A nanobody against a DUF5678 domain-containing protein

A phenylalanine on a helix marks the binding site of this DUF5678 domain-containing protein from a Thermoplasmata archaeon. Beside it lie aliphatic side chains and a strand with backbone available for hydrogen bonding. All structures and binding effects described here are computed, not measured.

Target sequence: MEDELSLLKKFEEDTSWMAKNYKELQEKYAGKFIAILNKEIVGVNENVEDLIEDLKKKLTDDELSRTIIEYIPPKNLVLIL

Starting nanobody: QVQLVETGGGLVQAGGSLRLSCAASGSISSLSAMGWFRQAPGKEREFVATIWLGGDSTYYADSVKGRFTISRDNGKNMVYLQMHSLKPEDTAIYYCAAGPRSTLIGDGLWAYWGQGTQVTVSS

Numbering is sequential along each chain and follows no antibody scheme. The phenylalanine, target Phe11, meets Arg101, Thr103 and Leu109 of the binder's CDR3 loop, while CDR2 covers target Phe33, Val48 and Ile52. Each round alters the template, meaning the best design so far.

Round 1. L53M/Y59W alters CDR2, where Leu53 rests on target Leu81, and Tyr59 lies against target Glu49 and Ile52 while hydrogen bonding to Glu53 and Lys56. Computed binding goes down sharply, and the template stays. The variant cannot be placed reliably. Losing the tyrosine hydroxyl may matter, but neither change is tested alone.

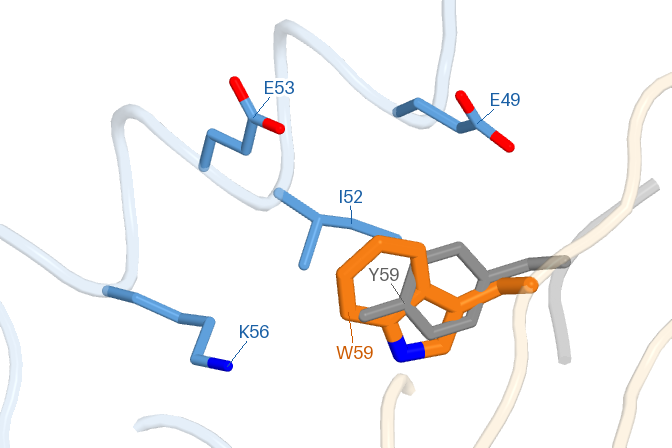
Y59W, with the old side chain in gray, the new one in orange, and target Glu49, Ile52, Glu53 and Lys56 in blue. Each close-up shows one of several predicted models, with close polar atoms joined by dashes; a bond that most other predictions lack is treated as absent in the text.

Round 2. I105T replaces a CDR3 isoleucine that sits against target Leu64 and Ser65. The change is predicted to boost binding greatly and enters the template. Thr105 only grazes Ser65, and binder Leu53 leaves target Leu81. The contacts do not explain the gain, though a small polar group may suit this helix end better than a hydrocarbon.

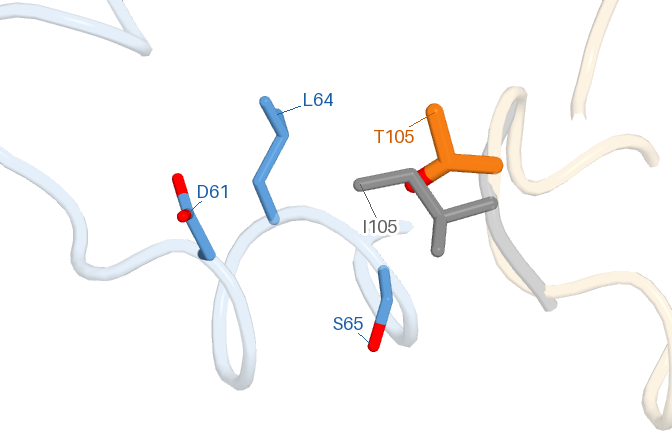
I105T beside target Asp61, Leu64 and Ser65.

Round 3. L109F puts an aromatic ring where the CDR3 leucine nestles among target Leu8, Phe11 and Arg66. It is predicted to destabilize the complex severely and is dropped. No dependable binding geometry emerges, so perhaps a flat ring fits this patch less well than a branched chain.

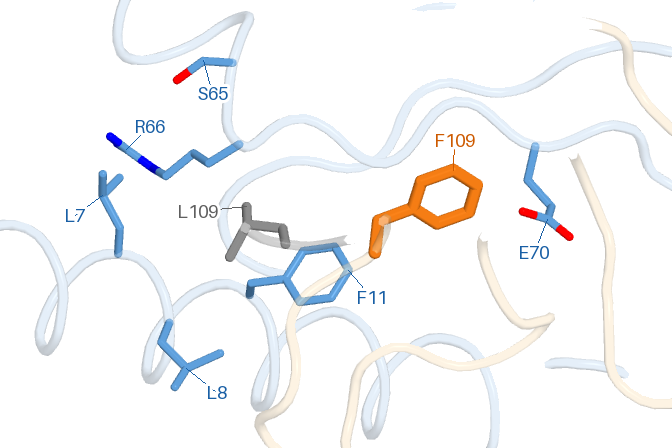
L109F laid onto the earlier design's pose, near target Leu7, Leu8, Phe11 and Arg66.

Round 4. G55V/S102N changes a CDR2 glycine with no lasting contact and a CDR3 serine that hydrogen bonds to the backbone of target Ile69. Computed binding goes up, and both changes are kept. Val55 reaches target Phe33 and Tyr71, while Asn102 retains only the backbone pairing with Ile69. Binder Ser32 and Gly106 lose their hydrogen bonds to target Glu70 and Ser65, respectively. Covering the aromatic rings plausibly outweighs these losses, although the credit cannot be divided.

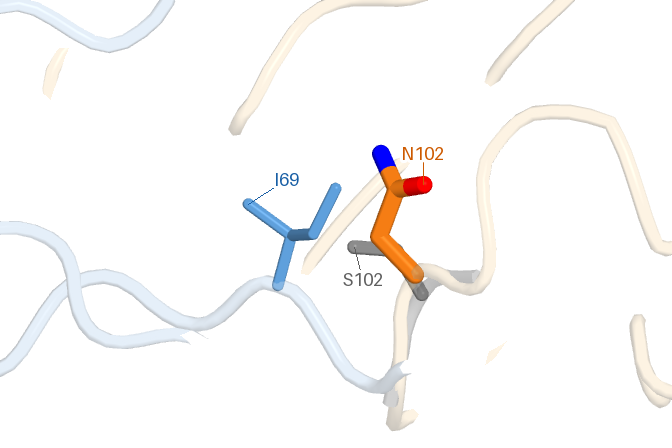
S102N next to target Ile69.

Round 5. T105F enlarges the binder threonine that brushes target Ser65. This is predicted to impair binding, so Thr105 remains. Phe105 lies against target Leu64 and Ser65, and binder Gly106 regains its backbone hydrogen bond, but binder Leu104 parts from target Ile69. Added packing here may come at the expense of the loop's fit elsewhere.

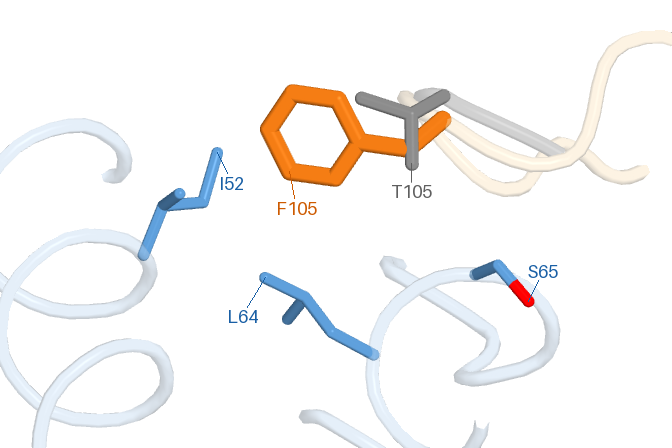
T105F with target Ile52, Leu64 and Ser65.

Round 6. T105V/G106P alters neighboring CDR3 residues, each in light contact with target Ser65. Computed binding goes down steeply, and the pair is discarded. Neither new residue holds a steady contact. Valine removes a hydroxyl, while proline restricts the backbone and removes its amide hydrogen; either could upset the loop.

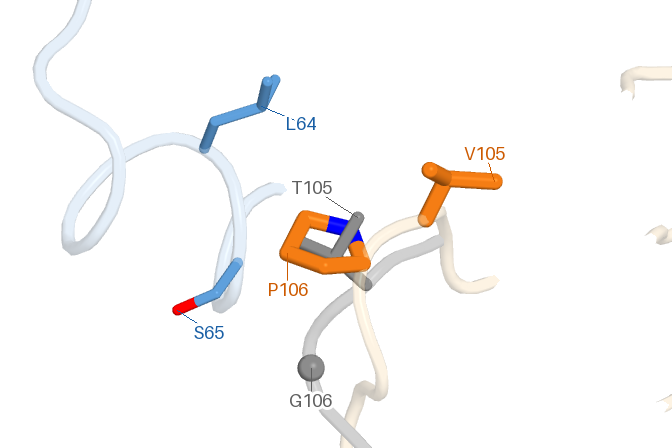
T105V/G106P near target Leu64 and Ser65.

Round 7. S32R/L109I changes CDR1 Ser32, which skims target Glu70, and CDR3 Leu109, now seated on target Leu7, Leu8, Phe11 and Arg66. The pair is predicted to diminish binding greatly, and the template stands. Arg32 still scarcely meets Glu70, and Ile109 loses the target leucines. Binder Val55 and Arg101 also leave target Phe33 and Phe11, respectively. Branching nearer the backbone may keep isoleucine from spanning the patch.

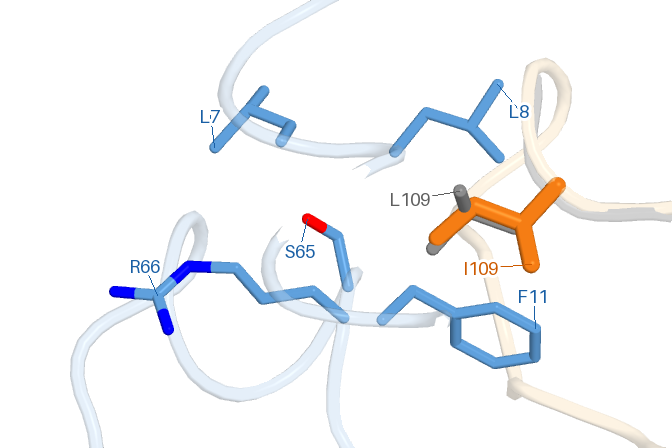
L109I among target Leu7, Leu8, Phe11 and Arg66.

Round 8. G54S/G108L adds side chains to glycines in CDR2 and CDR3, neither of which steadily touches the target. Together they are predicted to stabilize the complex, and they join the template. Ser54 brushes target Tyr71, and Leu108 settles against target Glu4 and Leu7. Wider nonpolar coverage of the helix is the likelier cause, though serine may contribute.

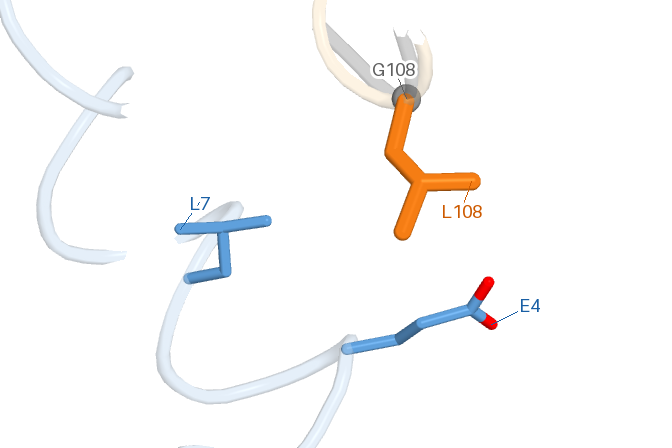
G108L beside target Glu4 and Leu7.

Round 9. V55F/G106Q replaces binder Val55, which rests on target Phe33 and Tyr71, and binder Gly106, at the edge of target Ser65. Computed binding goes far down, and neither change is kept. The variant has no trustworthy pose. Phenylalanine may crowd the target's rings, or the CDR3 turn may need glycine's flexibility.

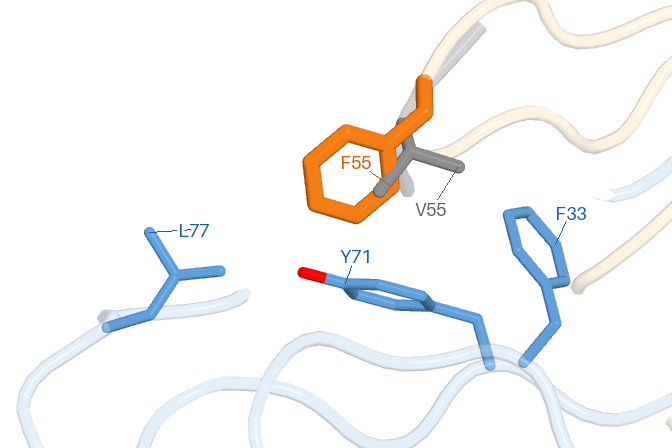
V55F with target Phe33, Tyr71 and Leu77.

Round 10. S32Y/R101K changes binder Ser32, near target Glu70, and binder Arg101, which forms a salt bridge with Glu70 and lies across target Phe11, Met18 and Ile68. The pair is predicted to impair binding severely and is set aside. No clear interface remains to inspect. Lysine keeps the charge but lacks arginine's flat guanidinium group, which may matter, as may tyrosine's bulk.

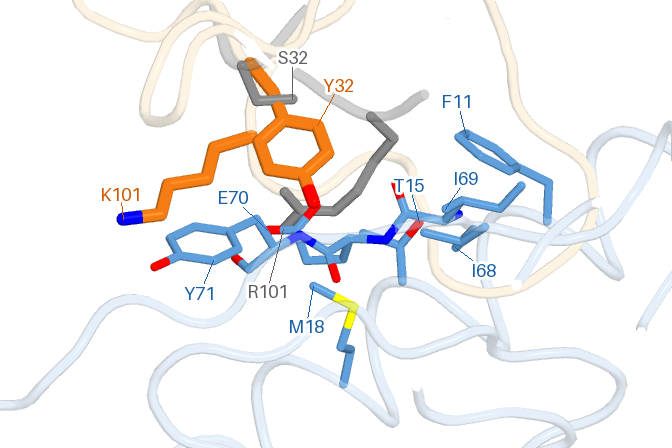
S32Y/R101K laid onto the earlier design's pose, with target Phe11, Met18, Ile68 and Glu70.

Round 11. S29F/L109V alters a CDR1 serine without steady contacts and shortens the binder leucine on target Leu7, Leu8, Phe11 and Arg66. These changes are predicted to destabilize the complex greatly, leaving the template as it is. The binder's placement becomes uncertain. Valine may be too short for the patch, though Phe29 could share the blame.

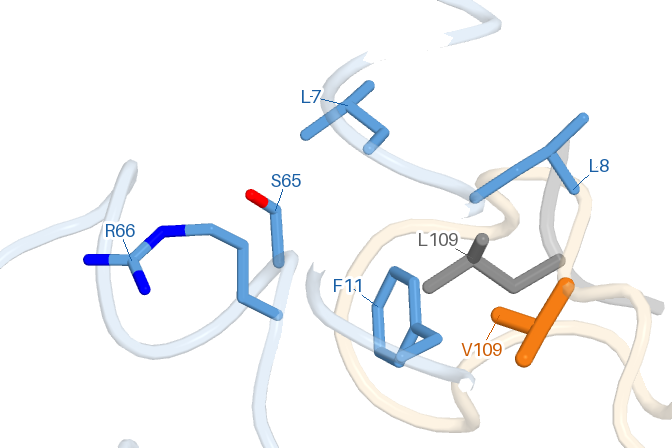
L109V near target Leu7, Leu8, Phe11 and Arg66.

Round 12. S29T/P100D changes the same serine and a CDR3 proline that just reaches target Glu70. Computed binding goes down heavily, and the pair is dropped. Without a reliable pose, the cause is conjecture: aspartate may repel Glu70, or the loop may miss proline's stiffness.

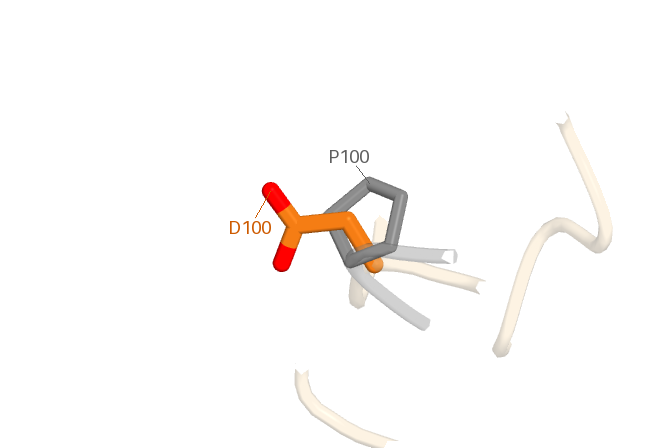
P100D laid onto the earlier design's pose, with no target residue close enough to draw.

Round 13. T103R/L104T replaces CDR3 Thr103, against target Phe11 and Ile68, and CDR3 Leu104, against target Ile52 and Ile69. The combination is predicted to diminish binding drastically and is not retained. It yields no convincing arrangement of the partners. A long charged chain and a short polar one probably suit these hydrophobic surfaces poorly.

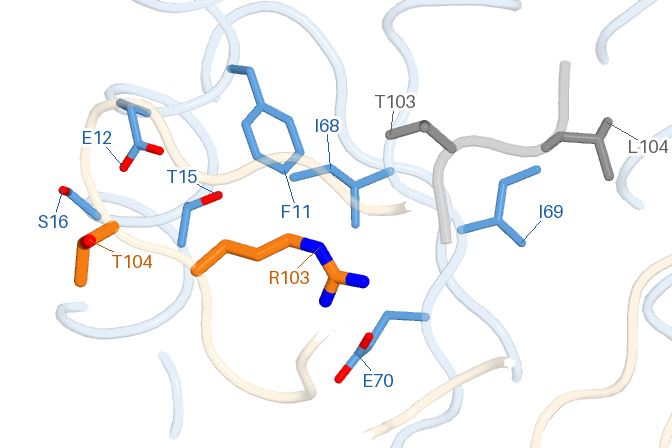
T103R/L104T laid onto the earlier design's pose, near target Phe11, Thr15, Ile68 and Ile69.

Round 14. S32H/S54E alters binder serines that lightly touch target Glu70 and Tyr71, respectively. Computed binding goes down sharply, so both serines stay. New contacts cannot be assigned with confidence. Histidine may be too large, or glutamate may bring unwelcome charge toward Glu70.

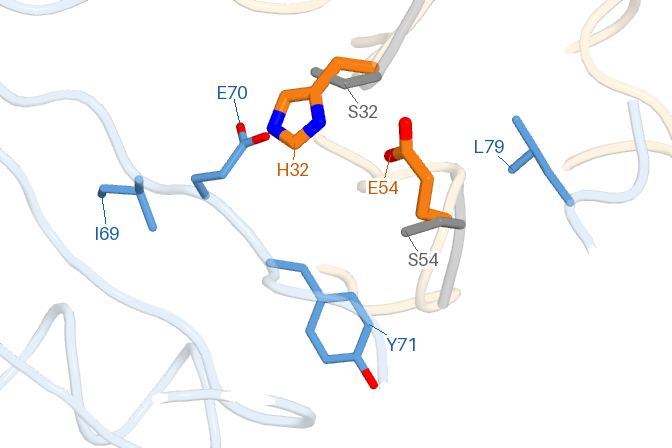
S32H/S54E laid onto the earlier design's pose, with target Ile69, Glu70, Tyr71 and Leu79.

Round 15. T103I/L109W enlarges binder Thr103, on target Phe11 and Ile68, and binder Leu109, on target Leu7, Leu8, Phe11 and Arg66. The pair is predicted to impair binding, and the template holds. Ile103 trades Ile68 for Arg66, while Trp109 gives up Arg66 and hydrogen bonds to the backbone of target Ser65. Binder Val55 loses target Phe33, suggesting that the extra bulk fits only by shifting the binder.

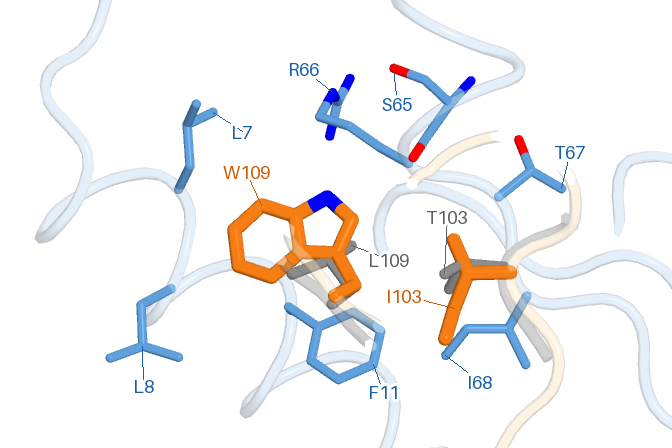
T103I/L109W among target Leu7, Leu8, Phe11, Ser65, Arg66 and Ile68.

Round 16. N102S/T105L restores serine where binder Asn102 pairs with the backbone of target Ile69, and replaces binder Thr105, which grazes target Leu64 and Ser65. Computed binding goes down greatly, and both changes are rejected. Ser102 recovers its side-chain hydrogen bond, but Leu105 hardly meets Leu64, and binder Arg101 and Thr103 both leave target Ile68. The restored bond apparently cannot offset a less well seated loop.

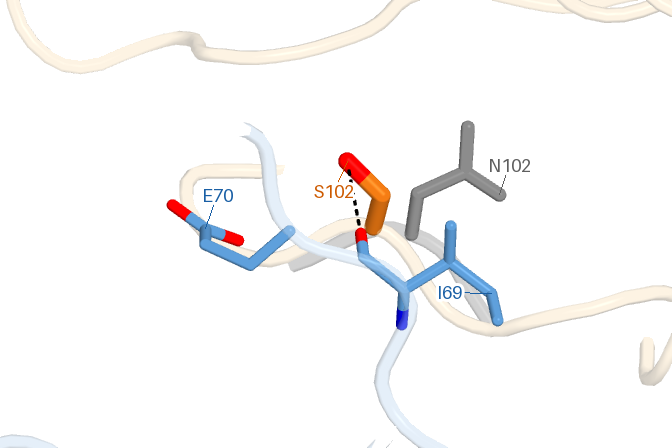
N102S beside target Ile69 and Glu70.

The best design is the template from round 8, carrying G54S/G55V/S102N/I105T/G108L. These changes are predicted to improve binding greatly over the start, and the interface is modelled with confidence.

Final nanobody: QVQLVETGGGLVQAGGSLRLSCAASGSISSLSAMGWFRQAPGKEREFVATIWLSVDSTYYADSVKGRFTISRDNGKNMVYLQMHSLKPEDTAIYYCAAGPRNTLTGDLLWAYWGQGTQVTVSS

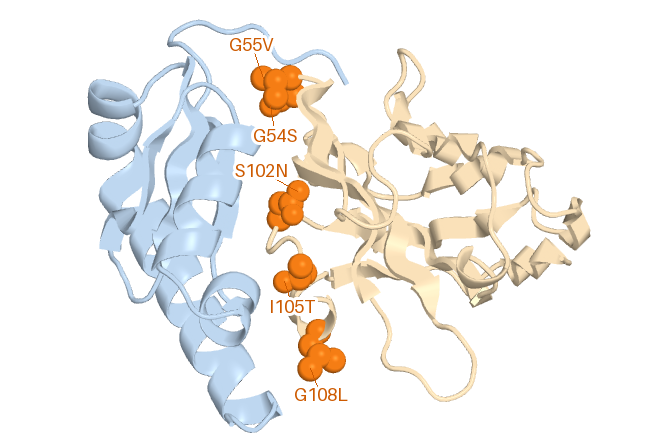
The final complex, with the target in pale blue, the binder in pale orange and the side chains that differ from the start as orange spheres.

The predictions favor a binder that pairs with the backbone of target Ile69, through Trp52 and Asn102, and covers the surrounding nonpolar surface. Around target Phe11, they favor arginine at binder position 101, bridging to target Glu70, with threonine at 103 and leucines at 108 and 109. On the other side, binder Trp52, Val55 and Ser57 cover target Phe33, binder Tyr59 and Leu104 cover target Ile52, and framework Lys65 forms a salt bridge with target Glu49.

Single changes give the clearest preferences: small, polar threonine over isoleucine or phenylalanine at binder position 105, and leucine over phenylalanine at 109. Paired changes argue more tentatively against other shapes at 109, large side chains at 32 and 55, new charges at 54, 100 and 103, and the loss of Gly106. An added contact is not favored when it loosens the modelled packing elsewhere.